Client: The target is a bacterial DUF4399 domain-containing protein: MFMRRIILVASLGSISLASCGGEERGRTPASMSAGEHSGPPQVLIVEPADGDTVVGPAVTVRLQAHGLAIVPAGDTTPNSGHHHLFLDRDITPAGTPIPTEPGHIVHLGTGGDTYTFDSVAPGPHRLIAVVGDAVHVPLNPWVVDTVHFVVRAP

The starting minibinder is: QSEEEKLEDKQREFFKKKGYDDEAADILVKAKGDKERLFKLGISEENYQTLKKKYEEFDELVAQ

Backbone model:
């Protein structure tokens, strides 16, 4: 409102202006939290959480990413990638494209962050999430998270 | 089928033998090993160095 004599403000957003003190500053940026530039790329498996017990046979995976953009495969965005999941499988060696294996190794090539494995056996499981580039090679350095969880019959 | 098309087919098969799927292999053939084009696809500097060696391996194979 540099229109002081001019008078008017809007919306809502005031934005914030306010530089003011009213808000959090400098603590952890939200995305990293911290916007794109404030920290290294990271992926987190939010569901299932490490140590969870899930009622099967379907297991829904939810992911979050920080410090990079998650885009469809083939998108020309710098600092980006798309999710890959390894259920009960080891991650691909560096510099090597990630294969597909139904029920175990999947590419979320549409840029999605949610996937459901339909038929996961009861017992302990390990899930690895990895961000890969447009040709399905894991980013280097790795952007990876791992959880262990248990499936119980309904 | 031109000589260039024959080389592209060989290069596509080369990348498929390295584990790239059909779409990824086609992307790599069309990029022609150009660093700027590969970076625009989001391939990191470190992964580009690995790719550069694969492009060089192919060039050596076809030169023999």
């Amino acid at each position: 409102m540099f229109m002081r004599r001019i008078i008017l403000v809007a919306s809502l957003g005031s934005i914030s202006l306010a530089s003011c003190g009213g808000e959090e500053r400098g603590r952890t940026p939200a995305s990293m939290s911290a916007g794109e530039h404030s920290g290294p790329p990271q992926v987190l498996i939010v569901e299932p959480a490490d140590g969870d017990t899930v009622v099967g046979p379907a297991v829904t995976v939810r992911l979050q990413a920080h410090g990079l953009a998650i885009v469809p495969a083939g998108d020309t965005t710098p600092n980006s990638g798309h999710h890959h999941l390894f259920l009960d499988r080891d991650i691909t060696p560096a510099g090597t494209p990630i294969p597909t294996e139904p029920g175990h190794i999947v590419h979320l090539g549409t840029g999605g962050d949610t996937y459901t494995f339909d038929s996961v056996a009861p017992g302990p499981h390990r899930l690895i999430a990895v961000v890969g580039d447009a040709v399905h090679v894991p980013l280097n350095p790795w952007v990876v998270d791992t959880v262990h969880f248990v499936v119980r019959a309904p | 089928q031109s000589e260039e098309e024959k080389l592209e087919d060989k290069q596509r098969e080369f990348f498929k033998k390295k584990g790239y799927d059909d779409e990824a292999a086609d992307i790599l053939v069309k990029a022609k090993g150009d660093k700027e084009r590969l970076f625009k696809l989001g391939i990191s500097e470190e992964n580009y160095q690995t790719l550069k060696k694969k492009y060089e391996e192919f060039d050596e194979l076809v030169a023999q």

Where does it sit on the target?

Consultant: On a patch of loops. Binder Tyr20, Ala24, Ile27, Leu28 and Ile43 gather around target Val135, while binder Asp21, Asn47 and Lys54 supply hydrogen bonds. All structures and binding effects here are computed, not measured, and may be mistaken.

Client: What does N47Q do to the starting design?

Consultant: It ranks far lower. Asn47, in the binder's fourth helix, hydrogen-bonds to target Asp133 and the backbone of Pro138. With glutamine, the binder has no reliable placement. The amide is retained, so the extra methylene probably spoils its fit.

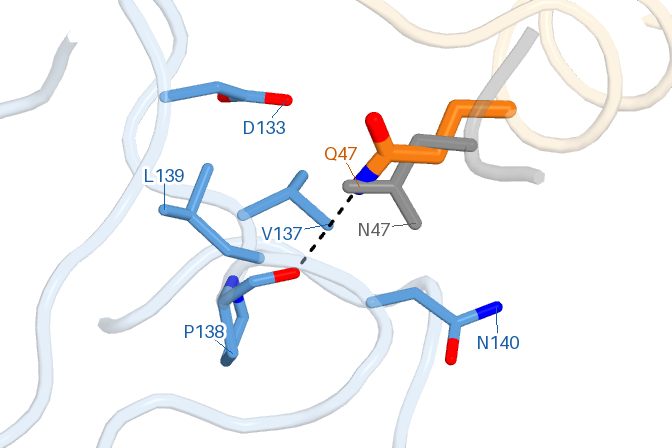
N47Q, with the old side chain gray, the new one orange, and target residues including Asp133 and Pro138 blue. Dashes in these pictures mark polar contacts in a single prediction; the text follows the consensus of the predictions, so the two can differ.

Client: And S44Y with N47Y?

Consultant: The pair is predicted to weaken binding greatly. Binder loop residue Ser44 only grazes target Asn140, whereas Asn47 makes two hydrogen bonds. With both tyrosines, the complex is uncertain. Crowding is plausible, but neither mutation can be blamed alone.

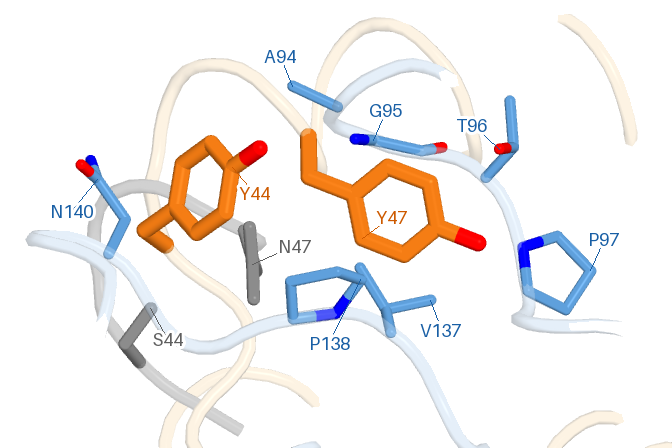
S44Y and N47Y near target Gly95, Pro138 and Asn140.

Client: How about I27A with Q64A?

Consultant: This variant ranks much lower. Ile27, in the binder's second helix, rests against target Val135, and alanine loses that contact. Binder position 64 has no stable contact either way, so lost hydrophobic packing is the likelier cause, though it isn't isolated.

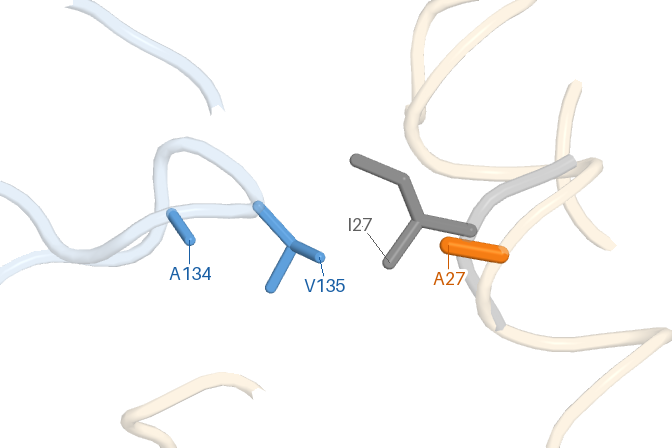
I27A beside target Ala134 and Val135.

Client: What comes of F39K with E46F?

Consultant: It ranks higher and becomes the working design, carrying both mutations forward. Binder position 39, in the third helix, makes no lasting target contact before or after. Position 46, in the fourth, meets target Asn140 in both versions. An aromatic ring may offer that amide a broader surface than glutamate does, but either mutation could contribute.

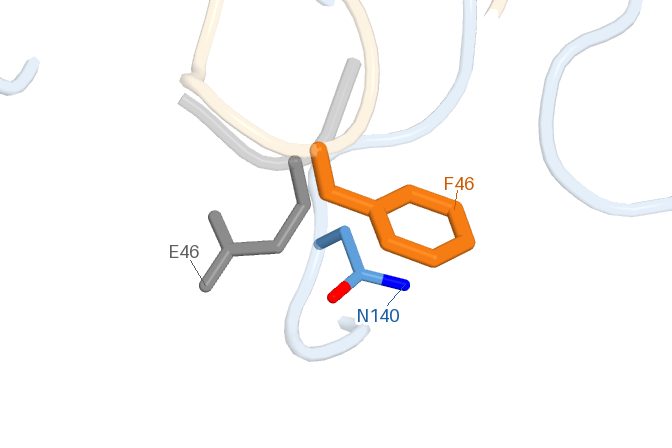
E46F next to target Asn140.

Client: What if L41K is added?

Consultant: Predicted binding weakens sharply. Leu41, in the binder's third helix, lies against target Thr76. Lysine gives that up and merely brushes target Gly74, Asp75 and Ala134. A flexible, charged side chain seems a poor substitute for compact nonpolar packing.

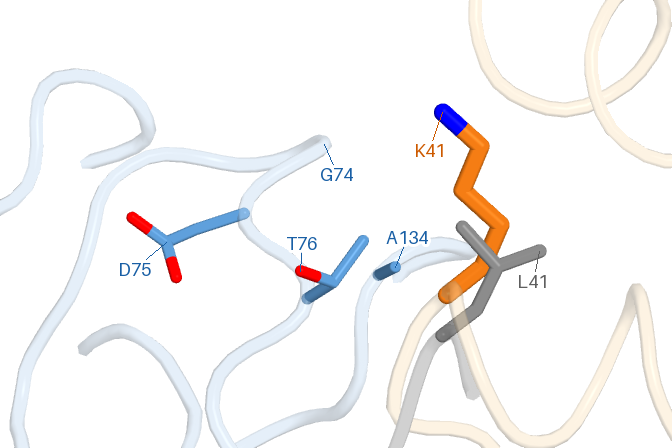
L41K among target Gly74, Asp75, Thr76 and Ala134.

Client: How does Y20N fare?

Consultant: It ranks far below the working design. Tyr20, in a binder loop, lies across target Pro97 and Val135, and asparagine leaves no convincing bound arrangement. Aromatic rings often stack well on proline, and a small amide probably cannot cover the same surface.

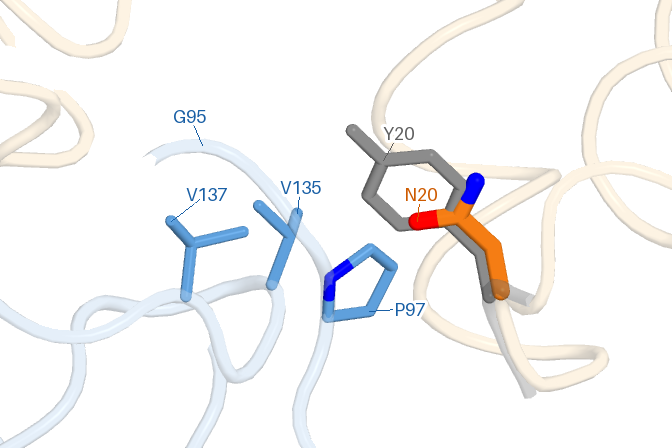
Y20N with target Pro97, Val135 and Val137.

Client: And A24G together with N47Q?

Consultant: They rank much lower. The mutations remove binder Ala24's methyl group, which touches target Val135, and lengthen the hydrogen-bonding side chain at 47. No dependable complex emerges. N47Q alone does this to the starting design, so glycine's own cost is unknown.

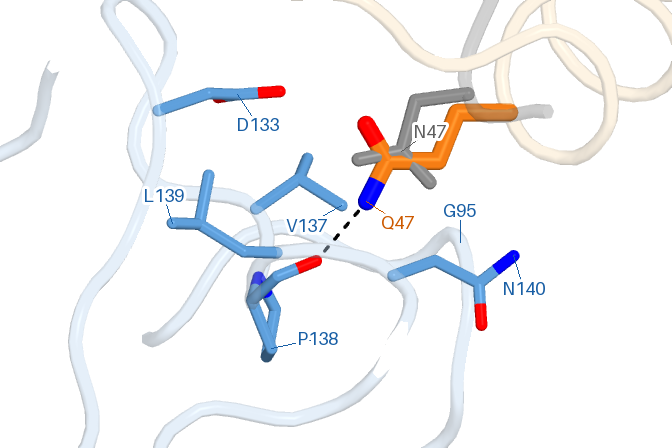
N47Q near target Asp133, Pro138 and Asn140.

Client: What about A24R with K40V?

Consultant: That combination is predicted to weaken binding severely. Binder Ala24 sits against target Val135, while binder Lys40 only skims target Thr76 and Thr77. The variant's placement is uncertain. Arginine may be too bulky for alanine's space, although the valine could also matter.

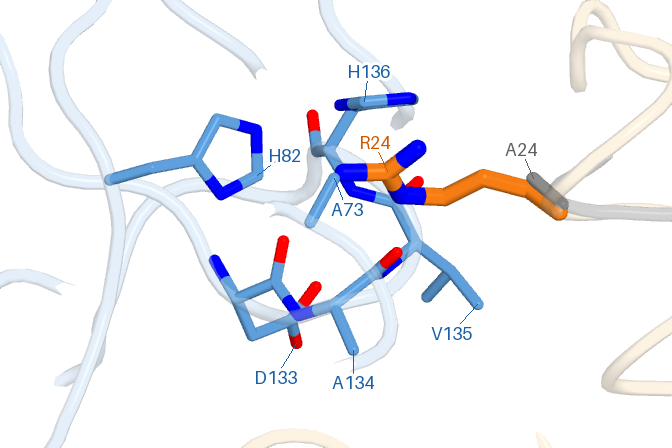
A24R, overlaid on the earlier design's pose, near target Asp133, Val135 and His136.

Client: Where does G19L with K54N land?

Consultant: It ranks far lower. Binder loop residue Gly19 hardly reaches target Pro97, whereas leucine contacts both Pro97 and Val135. However, binder Tyr20 loses target Val135 and picks up Ile98 and Pro99, and binder Asp21 trades its hydrogen bond to target His136 for simple packing. The shorter Asn54 also loses lysine's hydrogen bond to the target's Gly95 backbone. The new contacts apparently fail to repay these losses, and either mutation may be responsible.

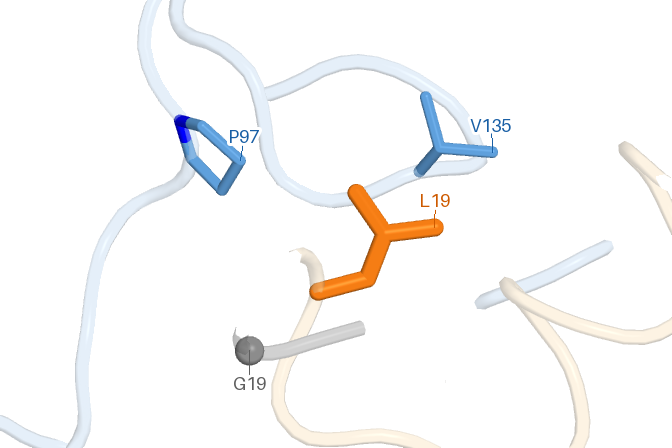
G19L by target Pro97 and Val135, with the old binder overlaid on the new pose.

Client: What does T50V do?

Consultant: It is predicted to strengthen binding, and joins F39K and E46F in the working design. Both side chains reach from the binder's fourth helix to target Gly95. Valine swaps a hydroxyl for a methyl, perhaps making it cheaper to bury there.

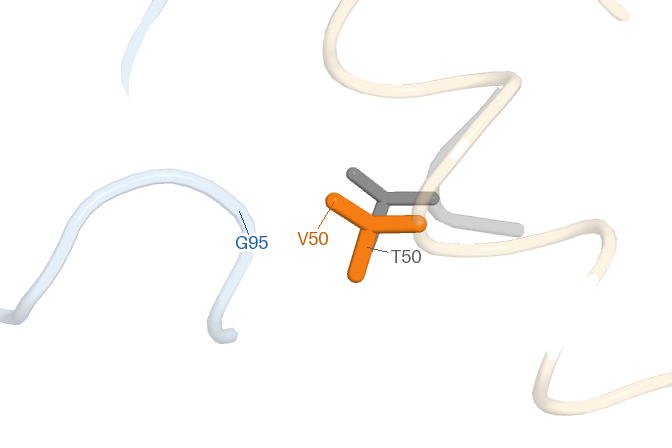
T50V beside target Gly95.

Client: And G42Y?

Consultant: The variant ranks much lower. Binder Gly42 lightly touches target Asp133, and with tyrosine the binder cannot be placed reliably. This loop may need glycine's small size or its backbone freedom.

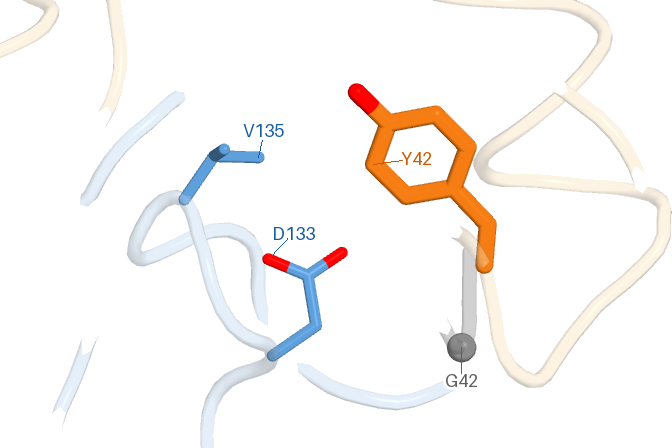
G42Y near target Asp133 and Val135.

Client: How does G19W compare?

Consultant: It is predicted to weaken binding substantially. Tryptophan makes fuller contact with target Pro97 than glycine does, so the contacts don't explain the result. Possibly the binder loop needs a backbone shape that glycine adopts more easily.

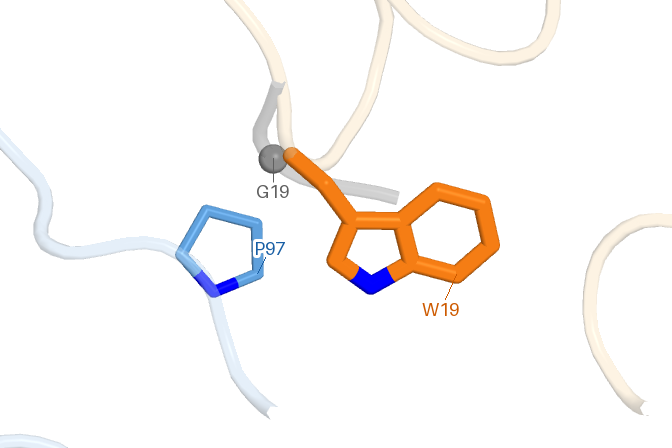
G19W next to target Pro97.

Client: What happens with N47L?

Consultant: It ranks far lower. In the current working design, binder Asn47 retains just its hydrogen bond to the target's Pro138 backbone. Leucine cannot make that bond and leans on target Gly95 and Val137 instead. Binder Ile43 gains contact with target Val135, but binder Val50 loses target Gly95. Extra nonpolar contact seems not to replace a well-placed amide.

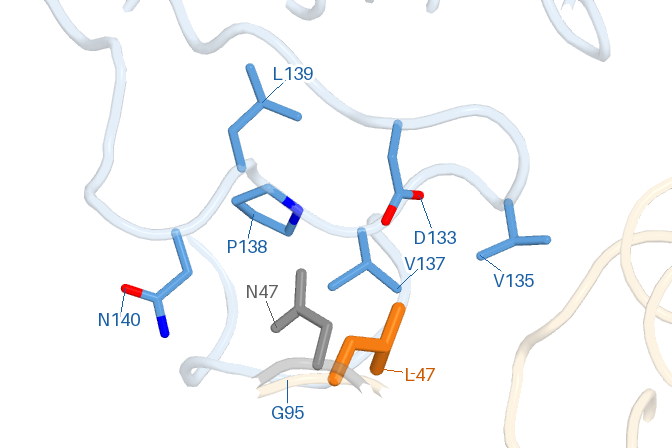
N47L among target Gly95, Val137 and Pro138.

Client: And V50H?

Consultant: It ranks about the same, so the working design keeps valine. Histidine preserves the contact with target Gly95. Since a polar ring serves about as well, hydrophobicity alone probably doesn't explain valine's advantage over threonine.

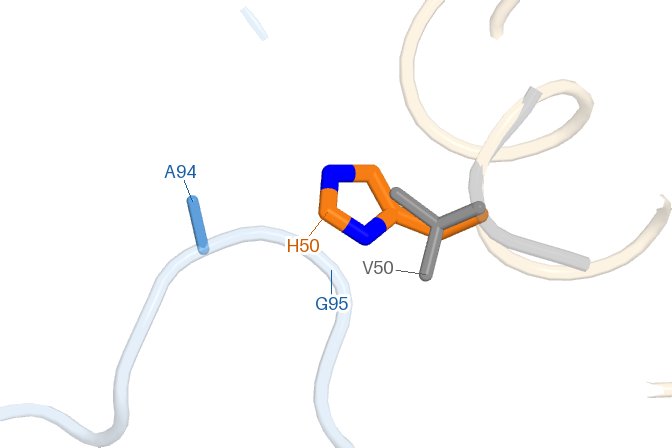
V50H beside target Ala94 and Gly95.

Client: What is the effect of Y20L?

Consultant: Predicted binding is much weaker. Binder Tyr20 covers target Pro97 and Val135, but leucine yields no trustworthy complex. Taken with Y20N, this suggests that tyrosine's size and flat ring matter beyond simple hydrophobicity.

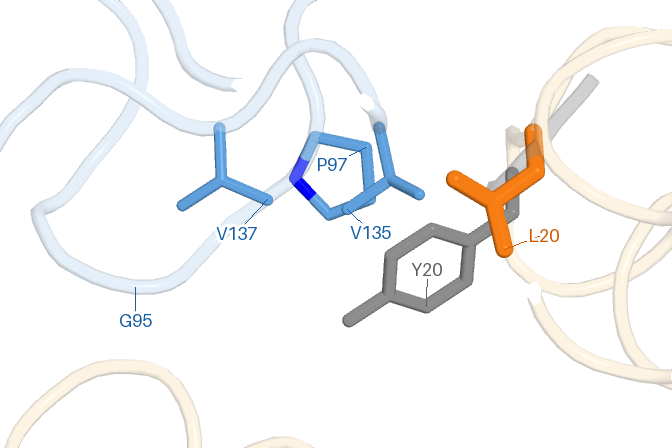
Y20L with target Pro97, Val135 and Val137.

Client: How about K40R with N47R?

Consultant: The pair ranks far lower. Binder Lys40 only grazes target Thr76, while binder Asn47 bonds to the target's Pro138 backbone. With two arginines, the binding arrangement is unresolved. The other variants at 47 make N47R the stronger suspect, without clearing K40R.

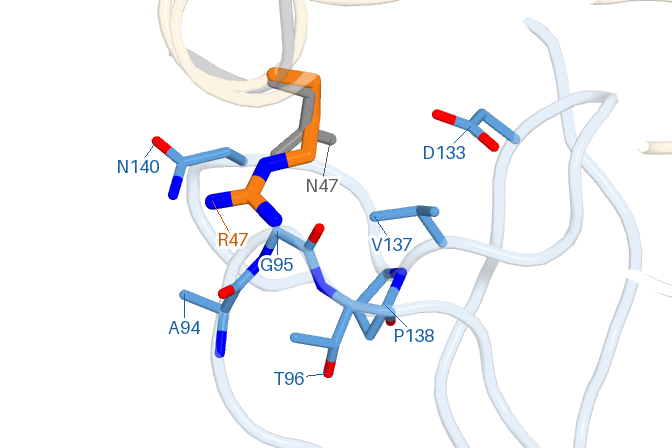
N47R, overlaid on the earlier design's pose, near target Asp133, Val137 and Pro138.

Client: Which design comes out best overall?

Consultant: The one carrying F39K, E46F and T50V, which ranks higher than the start: QSEEEKLEDKQREFFKKKGYDDEAADILVKAKGDKERLKKLGISEFNYQVLKKKYEEFDELVAQ

Its interface is confidently predicted, with binder Phe46 touching target Ala94 as well as Asn140.

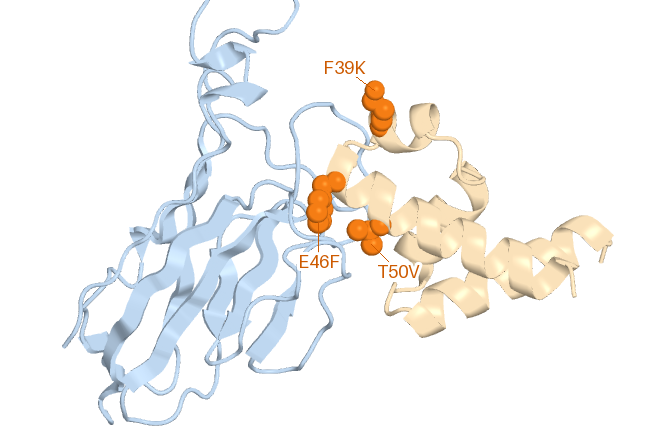
The final complex, with the target pale blue, the binder pale orange, and the F39K, E46F and T50V side chains as orange spheres.

Client: So what does this target want from a binder?

Consultant: The predictions favor a nonpolar cluster around target Val135, built from the binder's small Ala24, larger Ile27 and Leu28, and aromatic Tyr20, which also covers target Pro97. They favor two polar anchors: binder Asp21 bonded to target His136, and the short amide of binder Asn47 bonded to the target's Pro138 backbone.

Around these, they favor binder Leu41 against target Thr76, and valine or histidine at binder position 50 against target Gly95. Binder Phe46 is supported too, though only in company with Lys39.

Within the binder, they argue against replacing Asn47 or Tyr20, putting lysine at 41, or swapping the loop glycines at 19 and 42 for bulky residues. Less certainly, because the evidence comes from paired mutations, they discourage resizing Ala24, trimming Ile27 or giving up Lys54.